# Side-chain swaps in a nanobody against a UPF0102 protein

The surface this nanobody covers is formed by a helix, a neighboring strand and the loop leading into that strand. It offers a mix of nonpolar, polar and charged side chains, and belongs to the UPF0102 protein SAMN05660706_10626 from Eubacteriales.

Target sequence: MTLQRRRLGIRGENIAASYLQKKGLRIVERNYRCRLGEIDIIARDGGCLIFVEVRTKSTRTFGLPQESITAAKVRKLRRLAQYYLVQRSMGELNVRFDVVAVNCVEDMQITHIENAF

Starting nanobody: EVQLVESGGGVVQPGGSLRLSCAASGFTGDIDIVYWYRQAAGIERELIASIYRGDVTDYVDSVKGRFTISRDNSENTMYLQMNSLRAEDTGLYYCTARTFVEINSTVTLSLAYWGQGTLVTVSS

The two are predicted to dock like this:
């Protein structure tokens, strides 16, 4: 893995977090990791906890970001969310799953898909 | 109208320090992201430091630990504190300020607003 690719991912996640804060969401946690996997951004909007998958467009060997999320990925993210709620004693919050895609190649375009799954 | 004016550049000895300022005016809302770039002669402009909402910062390895980006929360003024300067830091320094803009359900960062830059020369 190159430093450029890692740096692009960090930049994309920072842009996504800044965008979500601009929209009024509070960032609860970033880069949550457990044995079930990882979640890029966890945000809150009142009584709703929002699990955010961030996708960043690669600048070298990749074209436009692919937006589809597999059924396996959806199941994994839902399991992670349940685990997170239990671990943090947040059981009665509403839950939402969002995708934020950041295109870093030319203009920094952000596509925010609320309730992506 | 949006304007960015960089200042604080000058001639300094290796190991010295400079504080660059970037005064922004004409923005209709909070600035969401600030970037600092530098451009040495014959080289492409290089992103060296960024600051985001929540005061999250990021730096390229060549300046990490020596440069500090900051902003005044009450003003539209951004800073780059440069310590332990080296000859390789010589160049023209630009700030940019970006806002998120929504047009037809698409959100983008605003066009990059560029100032004229401020020259930093590190010479022994």

All structures and binding outcomes here come from computational prediction, not measurement. Numbering runs sequentially along each chain and follows no antibody scheme. Every swap is in the binder, and each variant is compared with the template, the best design so far.

## Variant 1: R98E and S110G

Neither Arg98 nor Ser110, both in the CDR3 loop, touches the target steadily. What do glutamate and glycine do in their places?

Result: The pair is predicted to boost binding and enters the template. Neither new residue makes steady contact, but binder Leu109 now meets target Ile15, while binder Asp32 loses a backbone hydrogen bond to target Ser18. These contacts do not clearly explain the gain, and neither swap can be credited alone.

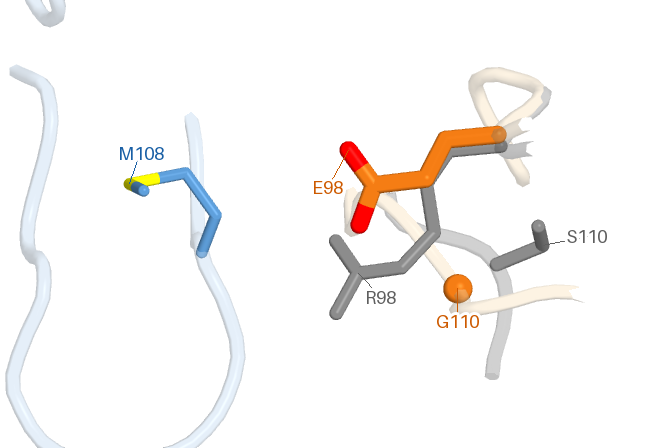
R98E and S110G near target Met108, with old side chains gray, new ones orange and target residues blue. In every panel, a dashed line is a polar contact in that particular model; a bond that most other predictions lack is treated as absent in the text.

## Variant 2: Y52E and F100W

Tyr52 in CDR2 rests against target Asn14, and Phe100 in CDR3 nestles among target Ile15, Ser18, Tyr19, Lys22 and Ile110. What if they become glutamate and tryptophan?

Result: Binding is predicted to weaken sharply, and no reliable pose emerges. Losing one ring, enlarging the other, or both could be responsible.

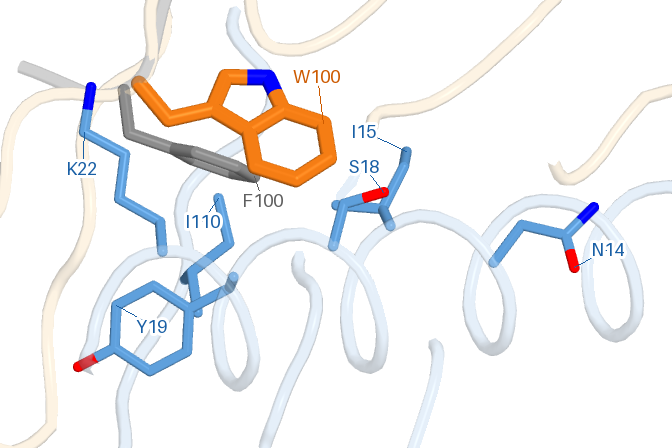
F100W laid onto the template's pose, with target Asn14, Ile15, Ser18, Tyr19, Lys22 and Ile110.

## Variant 3: Y52S

What happens when only Tyr52 changes, trading its ring beside target Asn14 for a small serine?

Result: This is predicted to diminish binding greatly, leaving the binder's placement uncertain. The ring probably supplies a broad contact that serine cannot match.

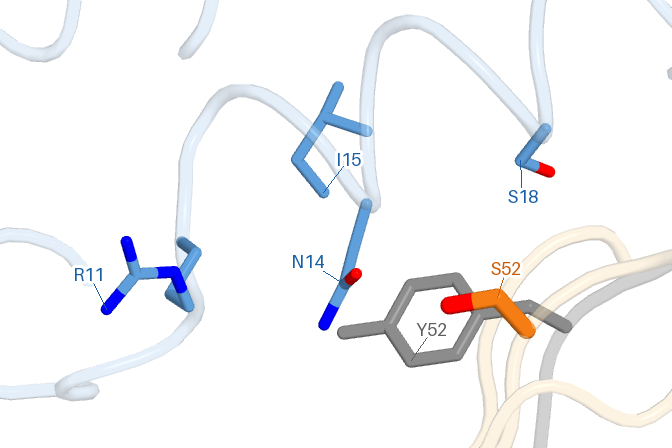
Y52S with target Arg11, Asn14, Ile15 and Ser18.

## Variant 4: R53G

Arg53 in CDR2 lies against target Ser18, Gln21 and the similarly charged Lys22, with a backbone hydrogen bond to Ser18. How does glycine fare here?

Result: Glycine is predicted to weaken binding. It only grazes target Ser18, so the lost contact seems to outweigh any relief from charge repulsion.

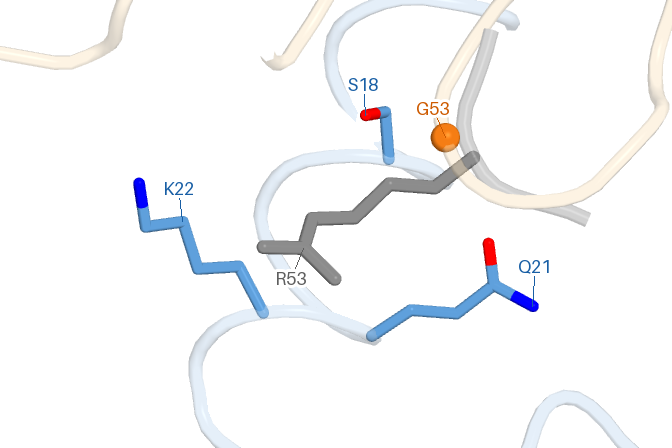
R53G with target Ser18, Gln21 and Lys22.

## Variant 5: R53Q and V107I

Val107 in CDR3 touches target Tyr19 and Ile110, pairing backbones with the latter. What if it grows to isoleucine while Arg53, beside target Lys22, becomes glutamine?

Result: Together the swaps are predicted to diminish binding. Ile107 keeps valine's contacts, whereas Gln53 retains target Ser18 and Gln21 but loses Lys22. Either swap may contribute.

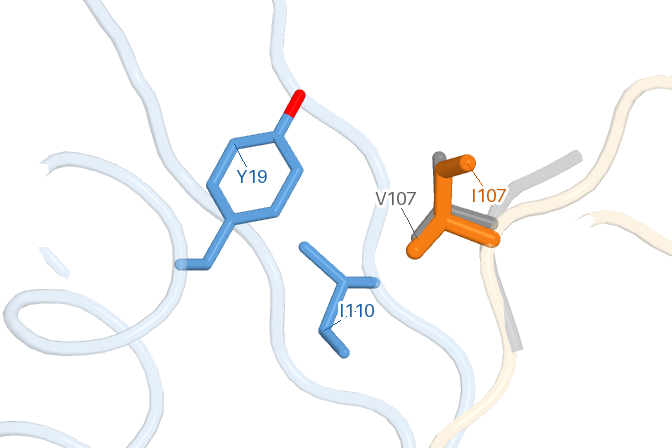
V107I with target Tyr19 and Ile110.

## Variant 6: R53I

And if Arg53, along target Ser18, Gln21 and Lys22, becomes a branched, nonpolar isoleucine?

Result: The swap is predicted to strengthen binding, and this variant becomes the template. Ile53 keeps those neighbors and adds a backbone hydrogen bond to target Gln21. It likely suits the hydrocarbon stem of Lys22 without repelling the charged tip.

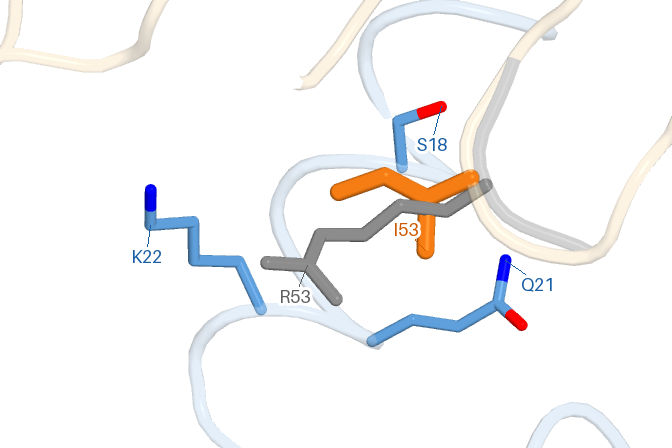
R53I with target Ser18, Gln21 and Lys22.

## Variant 7: F100S

Phe100 bridges the target's helix and Ile110 on its strand. What follows from putting serine there?

Result: Serine is predicted to weaken binding severely, with no dependable pose. The space between helix and strand apparently needs a larger, less polar occupant.

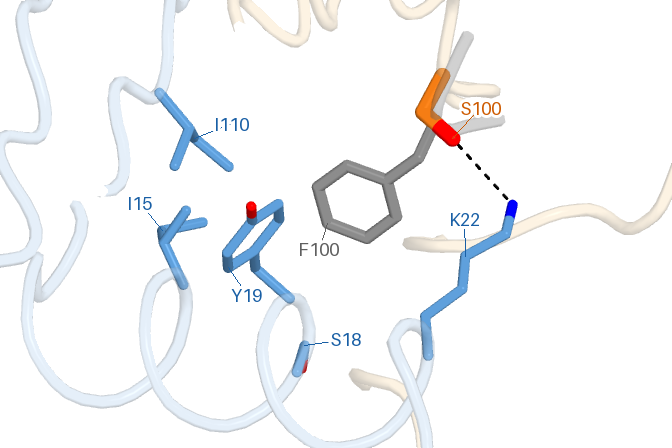
F100S with target Ile15, Ser18, Tyr19, Lys22 and Ile110.

## Variant 8: I53S

Ile53 leans on target Ser18, Gln21 and Lys22. How does serine compare?

Result: Predicted binding diminishes. Ser53 preserves the backbone hydrogen bonds but no longer reaches target Lys22, suggesting that nonpolar contact with this lysine matters.

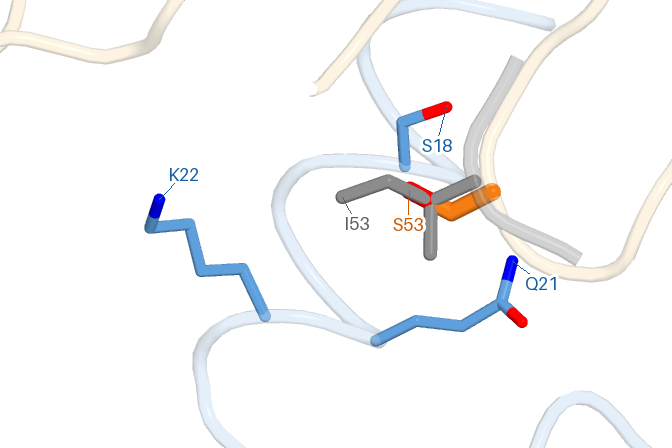
I53S with target Ser18, Gln21 and Lys22.

## Variant 9: D32Q and I53S

Asp32 in CDR1 forms a salt bridge with target Lys22, which binder Ile53 also touches. What do glutamine and serine do together?

Result: They are predicted to diminish binding greatly, and the binder cannot be placed with confidence. The drop exceeds that of I53S alone, implicating D32Q.

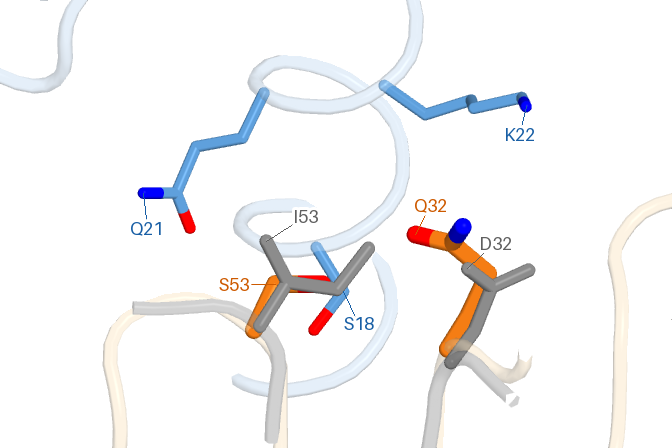
D32Q and I53S with target Ser18, Gln21 and Lys22.

## Variant 10: V56T

Val56 in CDR2 merely brushes target Asn14 and Arg30. Does threonine, similar in shape but polar, make a difference?

Result: Predicted binding is essentially unchanged, and the template keeps valine. Thr56 makes the same glancing contacts, probably too light to matter much.

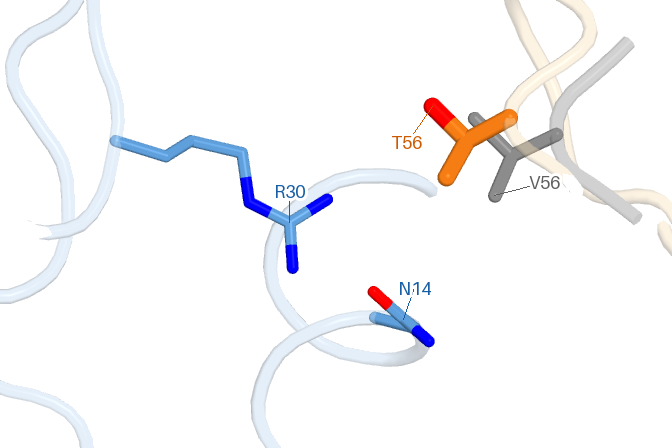
V56T with target Asn14 and Arg30.

## Variant 11: D32Q

What if the only swap turns Asp32, the charged partner of target Lys22, into neutral glutamine?

Result: This alone is predicted to weaken binding markedly. Gln32 still touches the lysine, but the salt bridge is gone. New contacts elsewhere, including a bridge from binder Glu44 to target Arg5, do not compensate, so the charge at position 32 appears important.

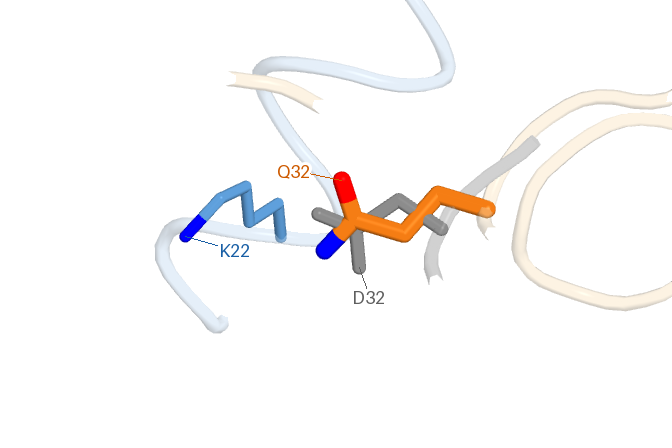
D32Q with target Lys22.

## Variant 12: D32Y and F100M

Asp32 pairs with target Lys22, and Phe100 sits between the target's helix and strand. How do tyrosine and methionine serve instead?

Result: Binding is predicted to diminish steeply, without a trustworthy pose. Losing the acid could be explanation enough, so methionine's own effect remains unknown.

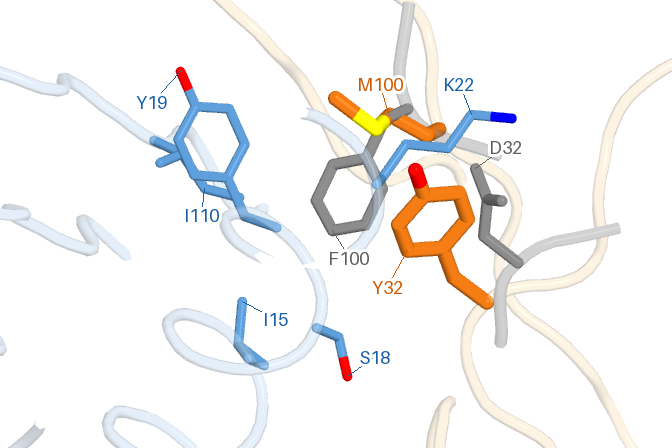
D32Y and F100M with target Ile15, Ser18, Tyr19, Lys22 and Ile110.

## Variant 13: I53S and V107I

Ile53 reaches target Lys22, while Val107 meets target Tyr19 and Ile110. What comes of shrinking the first and enlarging the second?

Result: The combination is predicted to weaken binding greatly. Ser53 loses contact with target Lys22 and the hydrogen bond to Gln21. Since I53S alone costs less, Ile107 may add a penalty, though its unchanged contacts do not show why.

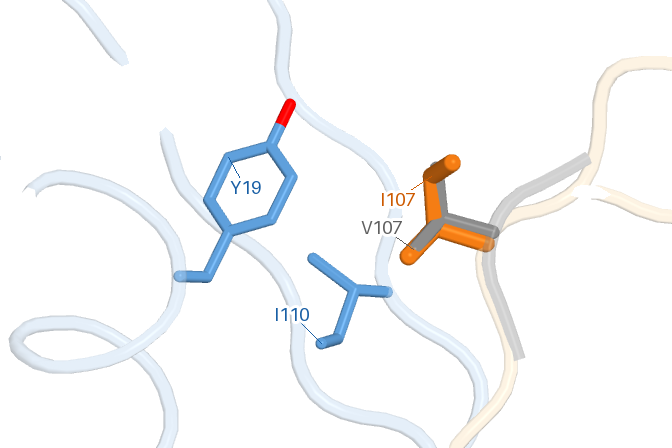
V107I with target Tyr19 and Ile110.

## Variant 14: Y52D

Tyr52 lies against target Asn14. What does a short, acidic aspartate do there?

Result: Aspartate is predicted to diminish binding sharply. It forms a salt bridge with target Arg30, but the pose shifts and binder Ile53 loses its backbone hydrogen bonds to the helix. The new charge pair seems a poor trade for the ring.

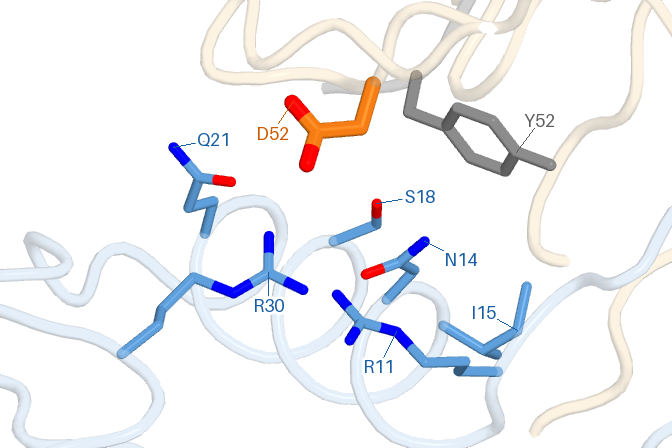
Y52D with target Arg11, Asn14, Ile15, Ser18, Gln21 and Arg30.

## Variant 15: F100Y

Phe100 contacts target Ile15, Ser18, Tyr19, Lys22 and Ile110. What if its ring gains a hydroxyl?

Result: Predicted binding holds about level, so phenylalanine stays. Tyr100 keeps these contacts and adds hydrogen bonds to the target backbone at Ile15 and Tyr19. Those bonds may only repay the cost of taking the hydroxyl out of water.

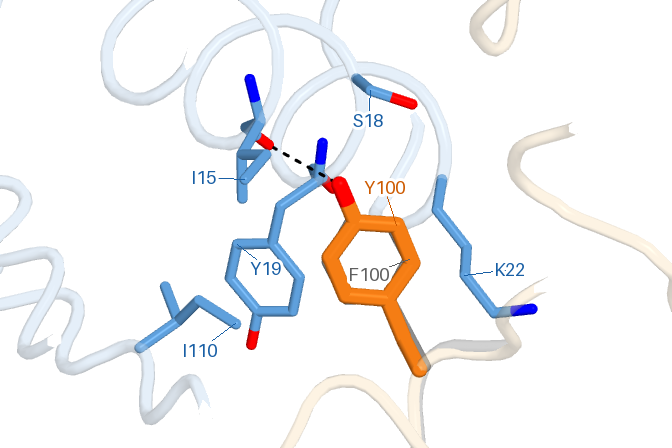
F100Y with target Ile15, Ser18, Tyr19, Lys22 and Ile110.

## Variant 16: E98V

Glu98 in CDR3 only skims target Arg11. How does a small, nonpolar valine compare?

Result: Valine is predicted to boost binding greatly and joins the template. It settles against target Met108. Binder Asp30 gains a salt bridge with target Lys22, and binder Ile33 meets target Ile15 and Ser18. Meanwhile, binder Phe100 leaves target Ile15, and binder Val107 gives up target Tyr19 and its backbone bond to Ile110. The new nonpolar contact plausibly helps the loops reseat.

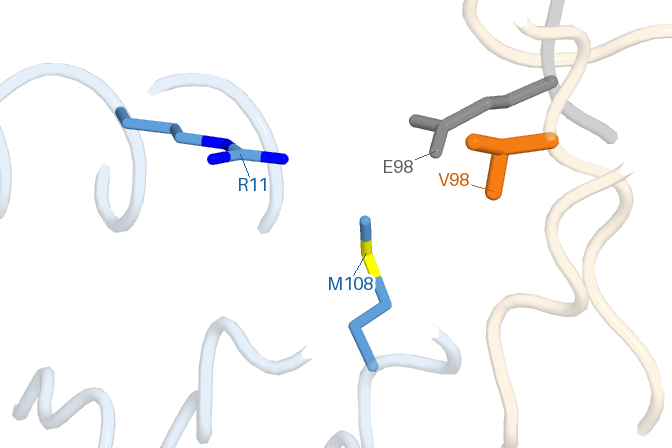
E98V with target Arg11 and Met108.

## Variant 17: V98E and V107A

Val98 touches target Met108, and Val107 now rests on target Gln109. What happens with glutamate and alanine in their places?

Result: These swaps are predicted to weaken binding severely. The pose shifts, Glu98 loses target Met108, and the contacts gained by binder Asp30 and Ile33 vanish. Ala107 takes up target Tyr19 and Ile110. Undoing E98V could account for the loss, leaving alanine's share unclear.

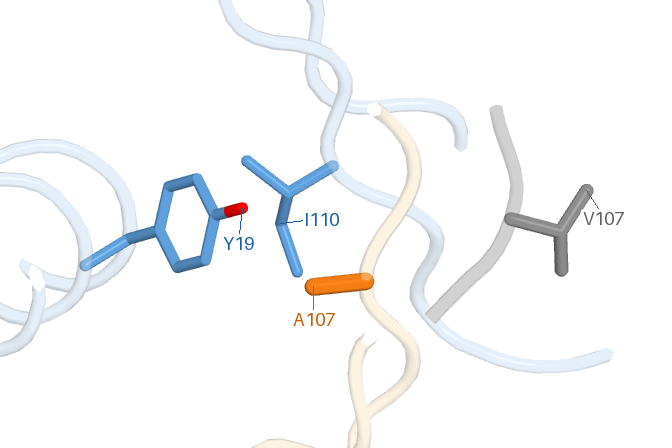
V107A with target Tyr19 and Ile110, the old binder laid onto the new pose.

## Variant 18: G29S and V107I

Gly29 in CDR1 has no lasting target contact, and Val107 touches target Gln109. What if they grow to serine and isoleucine?

Result: The pair is predicted to leave binding much the same, and the template stands. Ser29 stays clear of the target, and Ile107 keeps target Gln109, where there may be more room than at its earlier site.

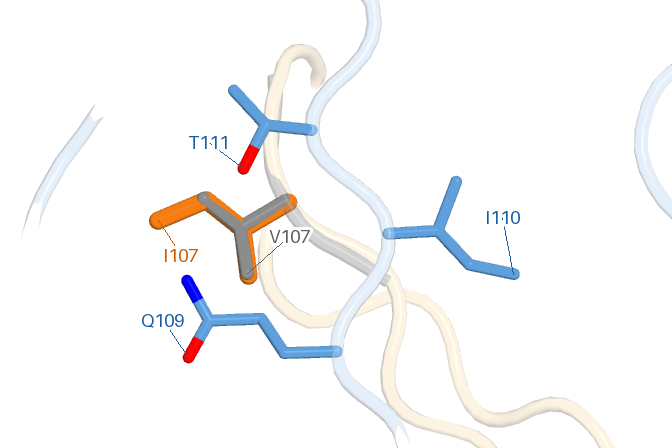
V107I with target Gln109, Ile110 and Thr111.

## The resulting design

Variant 16 ranks best overall. It differs from the start by R53I, R98V and S110G, which together are predicted to strengthen binding greatly, and its interface is modelled with confidence.

Final sequence: EVQLVESGGGVVQPGGSLRLSCAASGFTGDIDIVYWYRQAAGIERELIASIYIGDVTDYVDSVKGRFTISRDNSENTMYLQMNSLRAEDTGLYYCTAVTFVEINSTVTLGLAYWGQGTLVTVSS

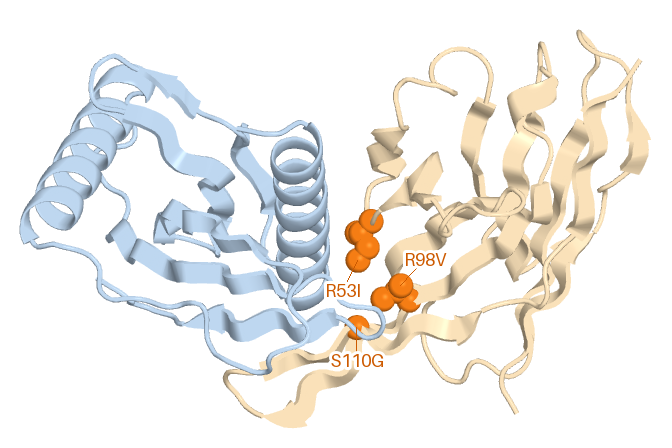
The final complex, with the target pale blue, the binder pale orange and side chains that differ from the start as orange spheres.

## What does this target want from a binder?

Along the helix, the predictions favor serving both parts of target Lys22: binder Asp32 for its charge, and nonpolar Ile53 against its stem. They also favor aromatic rings, with binder Tyr52 beside target Asn14 and Ile15, and phenylalanine or tyrosine at binder position 100 between helix and strand.

Along the strand, they favor valine over a charged residue at binder position 98, facing target Met108. In that arrangement, binder Thr106, Thr108 and Gly110 pair backbones with target His112, Ile110 and Met108, respectively.

Modest swaps appear tolerated at binder positions 29 and 56, and at 107 once it faces target Gln109. The predictions argue against neutralizing Asp32, shrinking Ile53, or replacing the rings at 52 and 100 with small polar side chains, even when a new salt bridge comes in exchange.